# Editing a nanobody against a bacterial DUF4258 protein

The target is a bacterial DUF4258 domain-containing protein.

Target sequence: MEGTKYFRDMLEERGINPSWVERAITTPEKVEDHDDGTRHFLRRIEEHENRWLRVVVNMRSQPNKAVTAFFDRRMRDKK

Starting nanobody, numbered sequentially along the chain: EVQLVESGGGTVQPGGSLRLSCEVSGTDVGTSAVGWDRQAPGKQRELVATILSDGGEYYADSVKGRFAISRDKDKNTVYLEMNNLKPEDTAVYYCDVLYWDDDDLVFFRSWGQGTQVTVSS

Predicted starting complex, target first:
């Protein structure tokens, strides 16, 4: 397949363990519903210096698909 | 195509027990993260219990010690054993699965009516 960027490839590029994403979606510390139809799942990842992982899921697609994940530095001062 | 079929709900007295079942097709429950959530009238949906793909289990504080999640790989079925049921456990229960479809991570929740659990005298 040509240059399509898949969610798994994004995780690898960013050094994000897929198990961290699972944990964030299933046991989030914070959840945000956004106007663009996405739900953001946030969880600190103990193995990664307790940094906040944000996982974005498209809630309008059937089935719902993860869109992106990244460590959100804007959350650095929150507990 | 993933499909989820929930069953096992009903009406019980406080202190009673129920076992919910979720038959899964289209993905392997043994390699997925699977779980249950619930929604009571007028309240937000809450996570109840989850088994992660690596076998780790999570329970909401409100059900810890009373509920047990499990899966049967041979039947591709997820269970929720509910013991010492309380009126606050009254809700519609939904099962969910989080799985890889090739390189996409998919969160599939039941579209049906769920399964109603009612705890009343």
């Amino acid at each position: 397949m040509e240059g399509t960027k898949y969610f798994r490839d994004m995780l690898e590029e960013r050094g994000i363990n897929p198990s961290w994403v699972e944990r964030a979606i299933t046991t989030p510390e914070k959840v945000e519903d956004h106007d663009d139809g996405t739900r953001h799942f946030l969880r600190r990842i103990e193995e990664h210096e307790n940094r906040w992982l944000r996982v974005v899921v498209n809630m309008r697609s059937q089935p719902n698909k993860a869109v992106t994940a990244f460590f959100d530095r804007r959350m650095r001062d929150k507990k | 195509e993933v499909q989820l079929v929930e069953s096992g709900g009903g009406t019980v007295q406080p202190g009673g027990s129920l076992r919910l079942s979720c038959e899964v097709s289209g993905t392997d429950v043994g390699t997925s993260a699977v779980g249950w959530d619930r929604q009571a009238p007028g309240k937000q949906r809450e996570l109840v219990a989850t088994i992660l793909s690596d076998g780790g289990e999570y329970y909401a504080d409100s059900v810890k010690g009373r509920f047990a999640i499990s899966r049967d790989k041979d039947k591709n079925t997820v269970y929720l054993e509910m013991n010492n049921l309380k009126p606050e456990d009254t809700a519609v229960y939904y099962c969910d699965v989080l799985y890889w479809d090739d390189d996409d991570l998919v969160f599939f929740r039941s579209w049906g009516q769920g399964t109603q659990v009612t705890v009343s005298s």

All structures and binding effects here are computed predictions, not experimental measurements.

## CDR3 and CDR2 against the target's helices and loops

Step 1. Is F108L, in CDR3, predicted to make the binder stickier to the target?

Prediction: Yes, stickier, and this design becomes the incumbent, the one that further edits build on. Binder F108 rests against target P63, while leucine reaches both P63 and K65. The pose shifts too: binder L105 gains packing against target Y6 and R8 and a backbone hydrogen bond with R8, as binder W100, D102 and D103 give up some contacts. The benefit may come from this reseating of the loop as much as from the leucine itself.

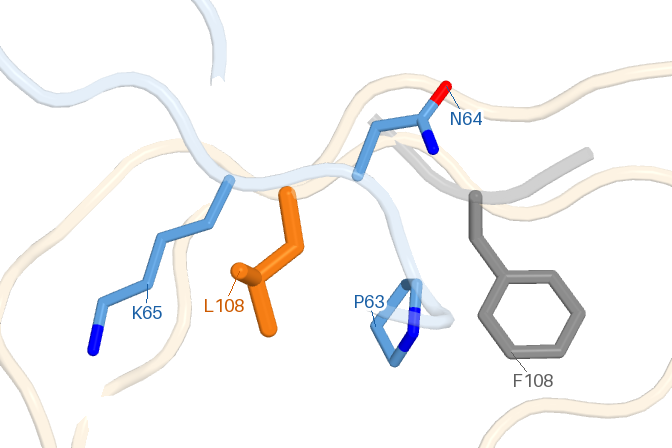
F108L beside target P63, N64 and K65, with the old binder laid onto the new pose, the old side chain gray, the new one orange and target residues blue. Throughout, dashed lines are the polar contacts of just the one model drawn; only those that persist from model to model count as bonds in the text.

Step 2. Do L52M, F107Y and S110T together compromise modelled binding relative to the incumbent?

Prediction: Yes, severely, and they are dropped. In CDR2, binder residue 52 moves from target E22 to T26 and T27. Binder Y107 keeps the phenylalanine's contacts with target P18, V21 and A66, adding contact with E22 and a hydrogen bond to the P18 backbone. Binder residue 110 still only grazes target P63. No single edit can be blamed, but an extra hydrogen bond clearly does not guarantee a better design.

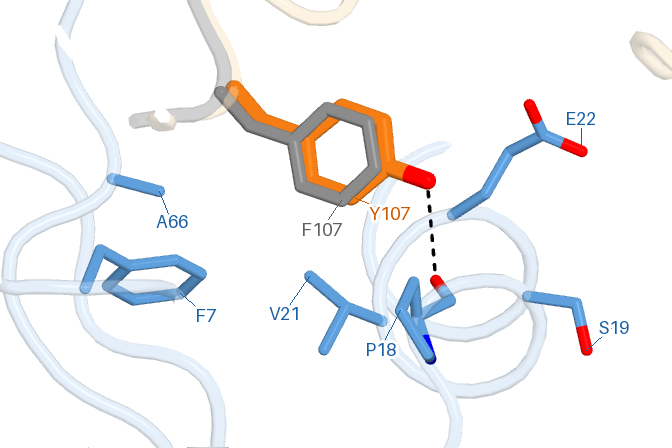
F107Y among target F7, P18, V21, E22 and A66.

Step 3. Is W100E, in CDR3, expected to improve recognition of the target?

Prediction: No, recognition worsens sharply, so W100 stays. The tryptophan lies against target F7 and R8. Glutamate forms a salt bridge with R8 but loses that packing, and binder L105 and V106 lose contact with target R8 and A66, respectively. A charge pair seems a poor substitute for a broad ring that may also support the surrounding loop.

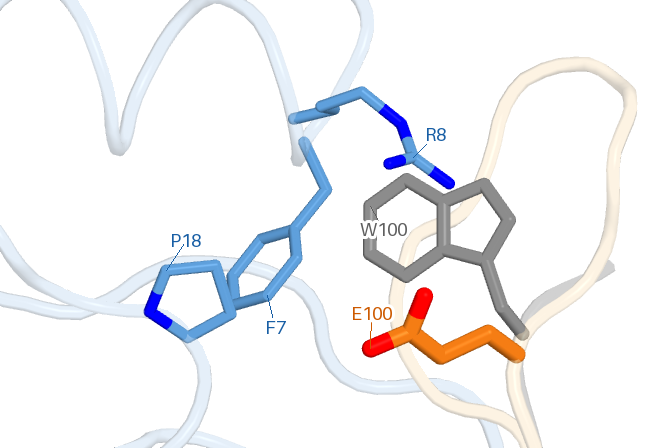
W100E beside target F7, R8 and P18.

Step 4. In which direction does S110F, in CDR3, shift predicted affinity?

Prediction: Downward; affinity likely drops, and S110 stays. Phenylalanine settles against target P63, which serine only brushes, and binder R109 gains a hydrogen bond to the backbone of target I25. However, binder W100 loses contact with target F7, so accommodating the rigid ring may cost more elsewhere than it gains locally.

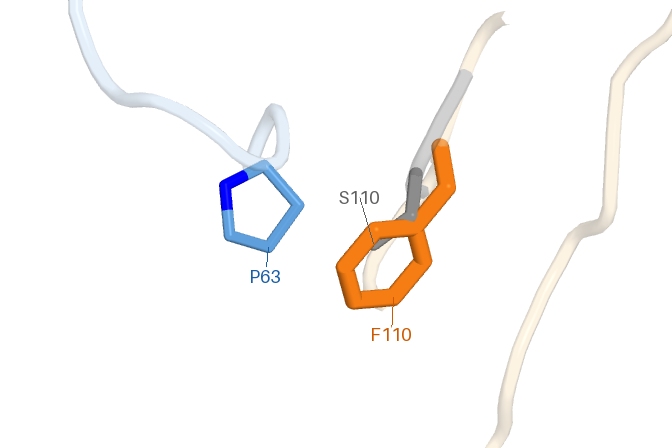
S110F beside target P63.

Step 5. Does L105W, in CDR3, make the modelled binder stickier?

Prediction: No, far less sticky, and the incumbent stands. Leucine fits against target Y6 and R8 and shares a backbone hydrogen bond with R8. Tryptophan loses all of this and merely skims target F7, while binder R109 comes away from target I25. The large indole probably cannot fit where leucine sits.

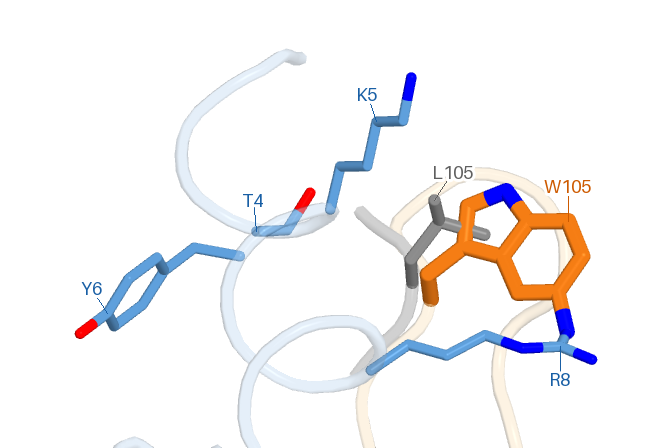
L105W near target T4, K5, Y6 and R8.

## Around target E22 and K65

Step 6. Is L52D, in CDR2, expected to compromise binding relative to the incumbent?

Prediction: No, it is an improvement, and D52 is carried forward. Leucine rests against target E22, whereas aspartate puts a negative charge near that same acidic residue. Like charges ordinarily repel, so the contacts do not explain this gain.

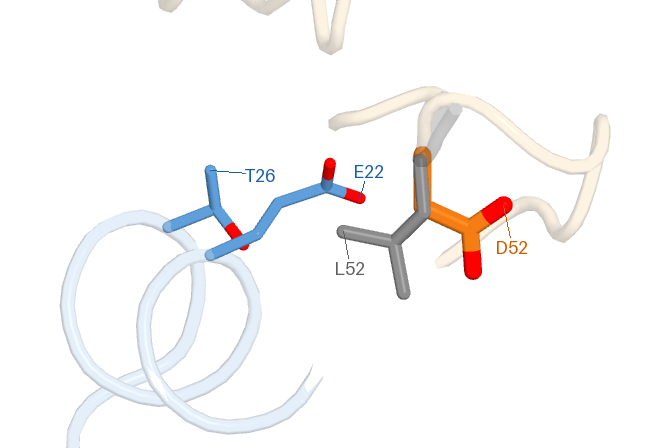
L52D beside target E22 and T26.

Step 7. Does D52G improve predicted recognition of the target?

Prediction: No, recognition becomes much worse, and D52 stays. Glycine removes the like-charge pairing but hardly reaches target E22 or T26. Farther away, binder R109 loses its packing against target I25, and binder W111 its hydrogen bond to target N64. Glycine's flexibility may loosen CDR2 and disturb how the rest of the binder sits.

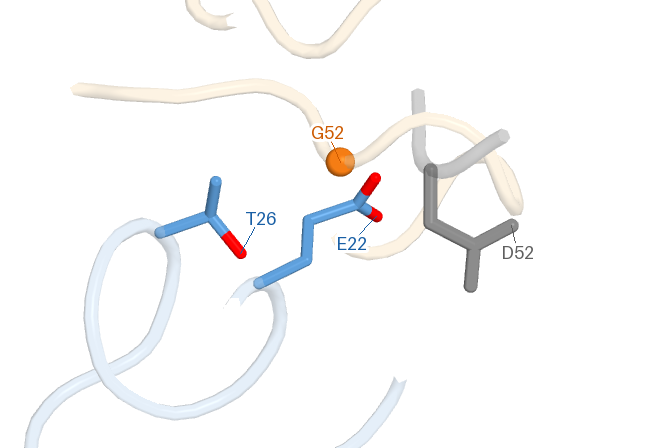
D52G beside target E22 and T26.

Step 8. Which way does D104E, in CDR3, move computed affinity?

Prediction: Neither way; affinity is likely about unchanged, and the edit is not kept. Aspartate lies at the edge of contact with target Y6 and K65, while the longer glutamate forms a salt bridge with K65. The attraction may be offset by the cost of shedding water and restraining flexible side chains.

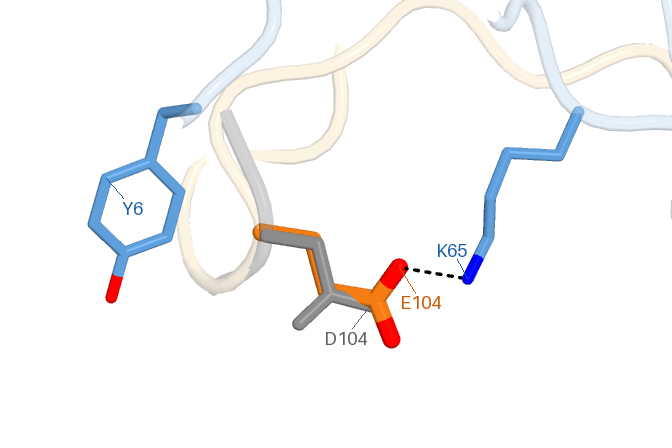
D104E beside target Y6 and K65.

Step 9. Is L98R, in CDR3, predicted to make the binder stickier?

Prediction: No, much less sticky, so L98 remains. Leucine lies against target E22 and I25. Arginine keeps contact with I25 and hydrogen-bonds to its backbone, but the pose shifts. Binder D37 gains a salt bridge with target R39 and binder T50 a hydrogen bond to target T26, while binder R45 brings a like charge near R39. Binder A33 loses its packing against target E22, and binder S53 its backbone bond to that residue. The long, charged side chain appears to unseat the binder from this part of the helix.

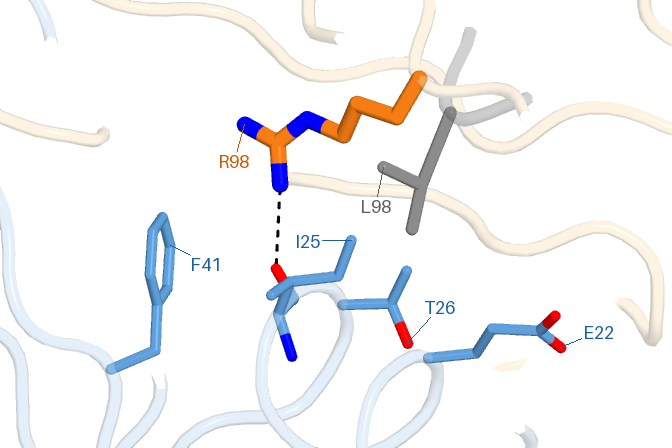
L98R among target E22, I25, T26 and F41.

## CDR3 along target P63 to A66

Step 10. Do the CDR3 edits Y99W, D104E and V106T compromise modelled binding?

Prediction: No, they improve it, and all three enter the incumbent. Binder W99 sits against target P63, which tyrosine scarcely reaches, and binder E104 forms the salt bridge with target K65. Binder T106 retains valine's packing against target F7 and K65, trading packing against A66 for a hydrogen bond to its backbone. Since D104E alone changes little, the other edits probably contribute, though their shares cannot be separated.

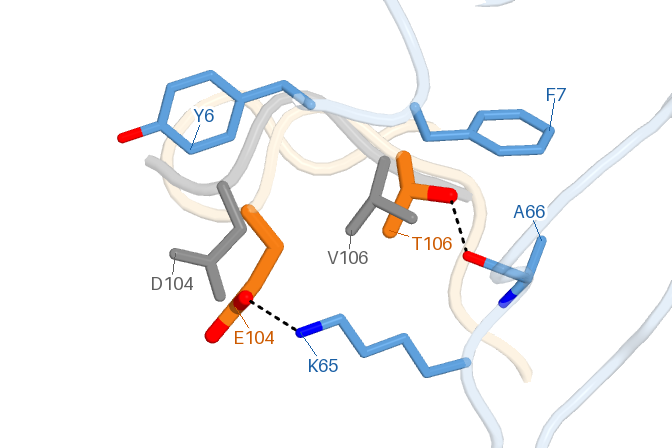
V106T and D104E beside target Y6, F7, K65 and A66.

Step 11. Is S110M expected to confer better recognition of the target?

Prediction: No; recognition is essentially unaffected, and S110 stays. Methionine reaches target Q62 and P63, where serine makes only glancing contact with P63. Meanwhile, binder L105 loses its packing against target Y6 and its backbone bond with target R8. The gains and losses may cancel.

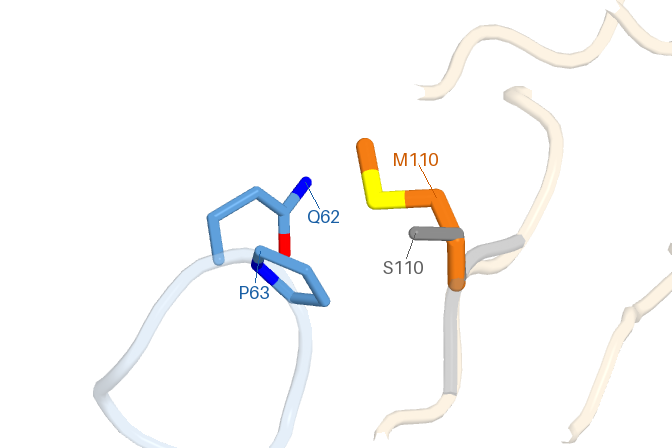
S110M beside target Q62 and P63.

Step 12. In which direction do G56D, W99Y and T106V shift predicted affinity?

Prediction: Downward; affinity likely falls, and the incumbent stands. Binder residue 56, in CDR2, has no lasting target contact as either glycine or aspartate. The two reversions give up close packing against target P63 and the hydrogen bond to target A66. This supports a role for binder W99, T106 or both, although an indirect effect of G56D remains possible.

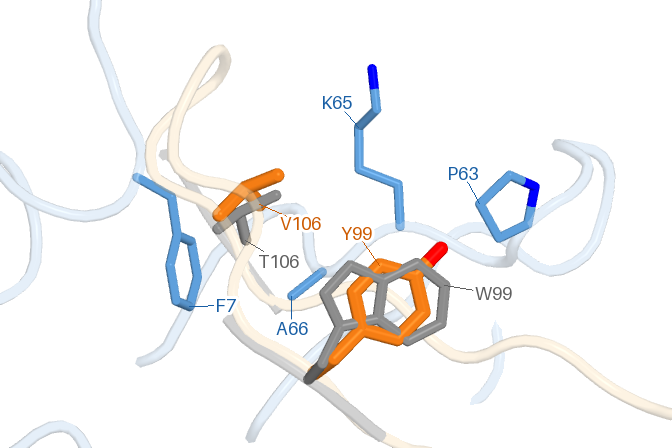
T106V and W99Y beside target F7, P63, K65 and A66.

Step 13. Does R109F, in CDR3, make the modelled binder stickier?

Prediction: No, far less sticky, so R109 is retained. Both residues lie against target I25 and pair their backbone with that of target N64. The contacts leave this large loss unexplained.

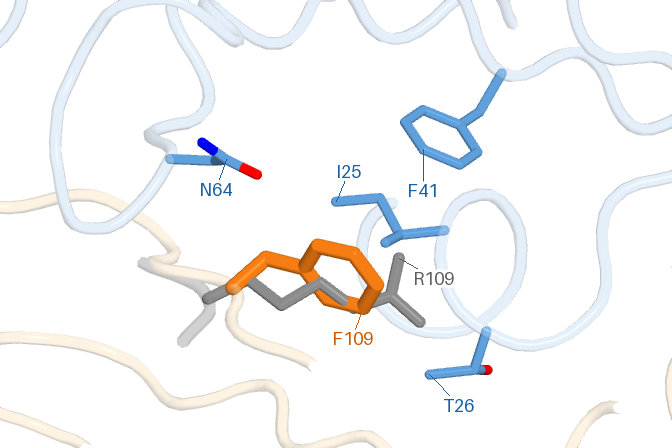
R109F among target I25, T26, F41 and N64.

## The surfaces near target R8, E22 and K65

Step 14. Are D52S, L105F and T106N expected to compromise binding relative to the incumbent?

Prediction: Yes, heavily, and none is kept. Binder S52 removes the charge near target E22 but only grazes E22 and T26. Binder F105 touches target K5 and R8, losing leucine's contact with Y6 and backbone bond with R8. Binder N106 still touches target F7 and bonds to A66 but leaves K65, and binder W100 comes off target F7. These scattered losses cannot be assigned to one edit.

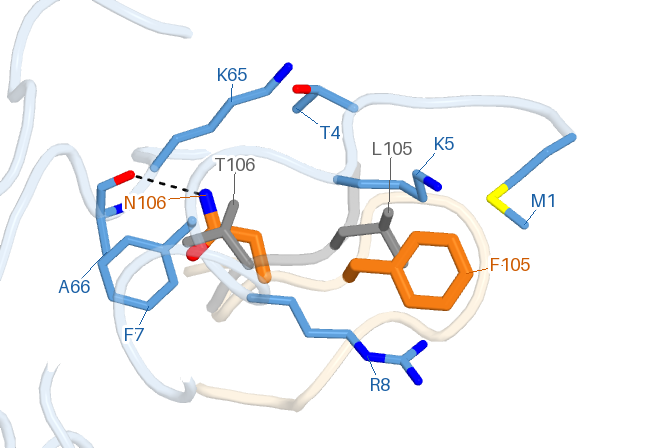
L105F and T106N near target K5, F7, R8, K65 and A66.

Step 15. Does E104L improve computed recognition of the target?

Prediction: No; recognition is about the same, and E104 stays. Leucine gives up the salt bridge with target K65 and just brushes target Y6. Together with step 8, this suggests that the bridge contributes little.

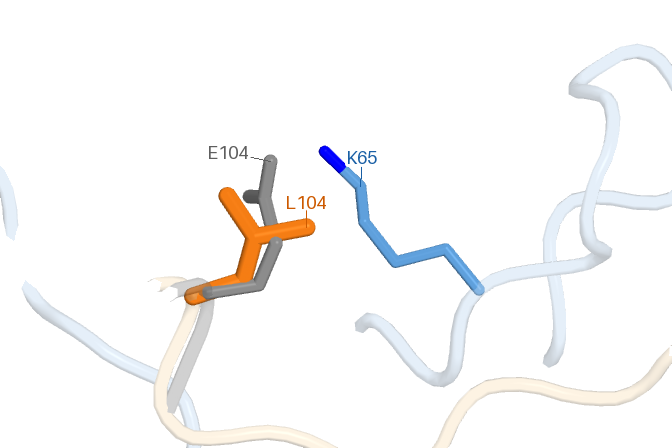
E104L beside target K65.

Step 16. Which way does D52L move predicted affinity?

Prediction: Neither way; affinity likely holds steady, and D52 remains. Leucine replaces the like-charge pairing at target E22 with packing against E22 and T26. Aspartate beats leucine in step 6 but only ties it here, so its advantage may depend on the CDR3 sequence, which has since changed.

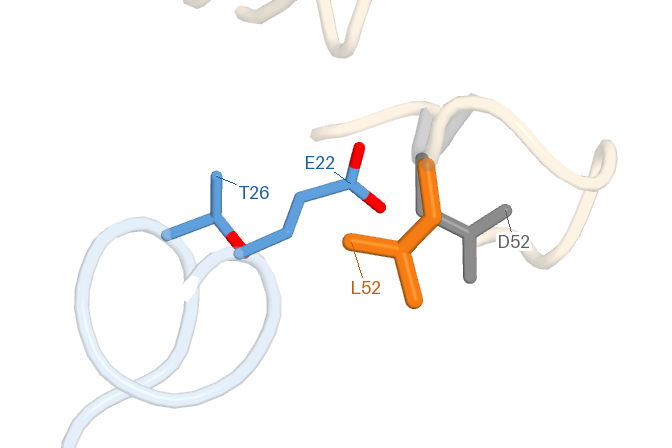
D52L beside target E22 and T26.

Step 17. Is L108N predicted to make the binder stickier?

Prediction: No, much less sticky, and L108 stays. Asparagine keeps leucine's contact with target P63 but not with K65. Binder T106 also loses contact with that lysine, although binder E104 now leans against it. A short polar amide probably suits the proline ring and the lysine's hydrocarbon stem less well than leucine does.

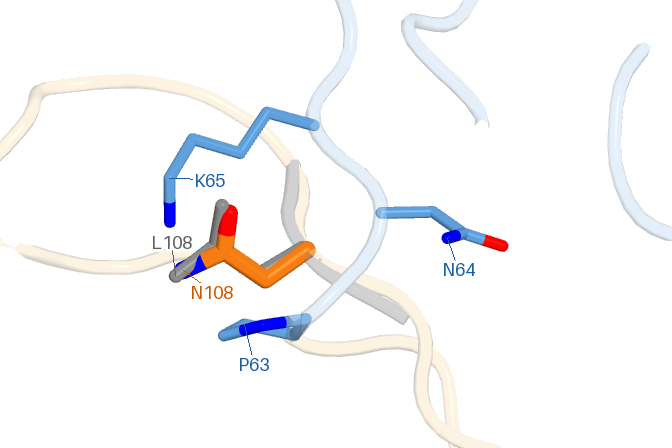
L108N beside target P63, N64 and K65.

Step 18. Does L105F alone compromise modelled binding relative to the incumbent?

Prediction: No, it roughly matches it, and L105 is retained. Phenylalanine loses contact with target Y6 but preserves both the packing and the backbone bond with target R8. It apparently fits where tryptophan does not. The loss in step 14 therefore probably involves D52S, T106N or the way the edits combine.

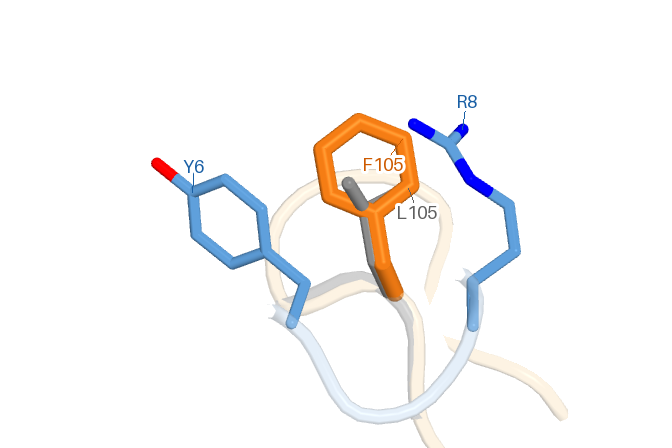
L105F beside target Y6 and R8.

## The whole interface

The best design comes from step 10 and carries L52D, Y99W, D104E, V106T and F108L. It is predicted to bind far better than the starting nanobody, and its interface is modelled with confidence.

Final sequence: EVQLVESGGGTVQPGGSLRLSCEVSGTDVGTSAVGWDRQAPGKQRELVATIDSDGGEYYADSVKGRFAISRDKDKNTVYLEMNNLKPEDTAVYYCDVLWWDDDELTFLRSWGQGTQVTVSS

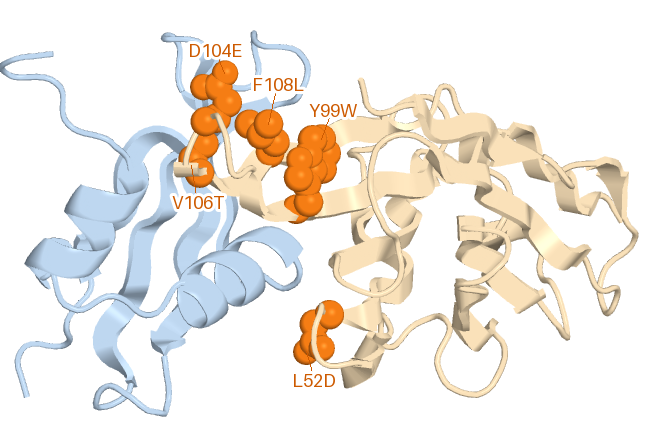
The final complex, with the target pale blue, the binder pale orange and side chains that differ from the start as orange spheres.

The predictions favor a CDR3 that combines backbone pairing with well-fitted nonpolar side chains. The backbones of binder L105, F107 and R109 pair with target R8, A66 and N64, respectively. Around them, the preferred binder residues are a broad aromatic W100 against target F7 and R8, leucine at 98 against target E22 and I25, leucine at 108 against target P63 and K65, and leucine or phenylalanine at 105. Binder W99 and T106 are supported jointly, and F107, against target P18 and V21, is never varied alone. Arginine is strongly preferred to phenylalanine at binder position 109, for unclear reasons.

In CDR2, the predictions favor aspartate or, with the final CDR3, leucine at 52, next to binder S53 and its hydrogen bonds to target E22. Binder position 104 tolerates acidic or nonpolar residues, and 110 accepts serine or methionine. The models disfavor glycine at 52, arginine at 98, glutamate at 100, tryptophan at 105, asparagine at 108 and phenylalanine at 110. Above all, they disfavor giving up established nonpolar packing to gain a salt bridge.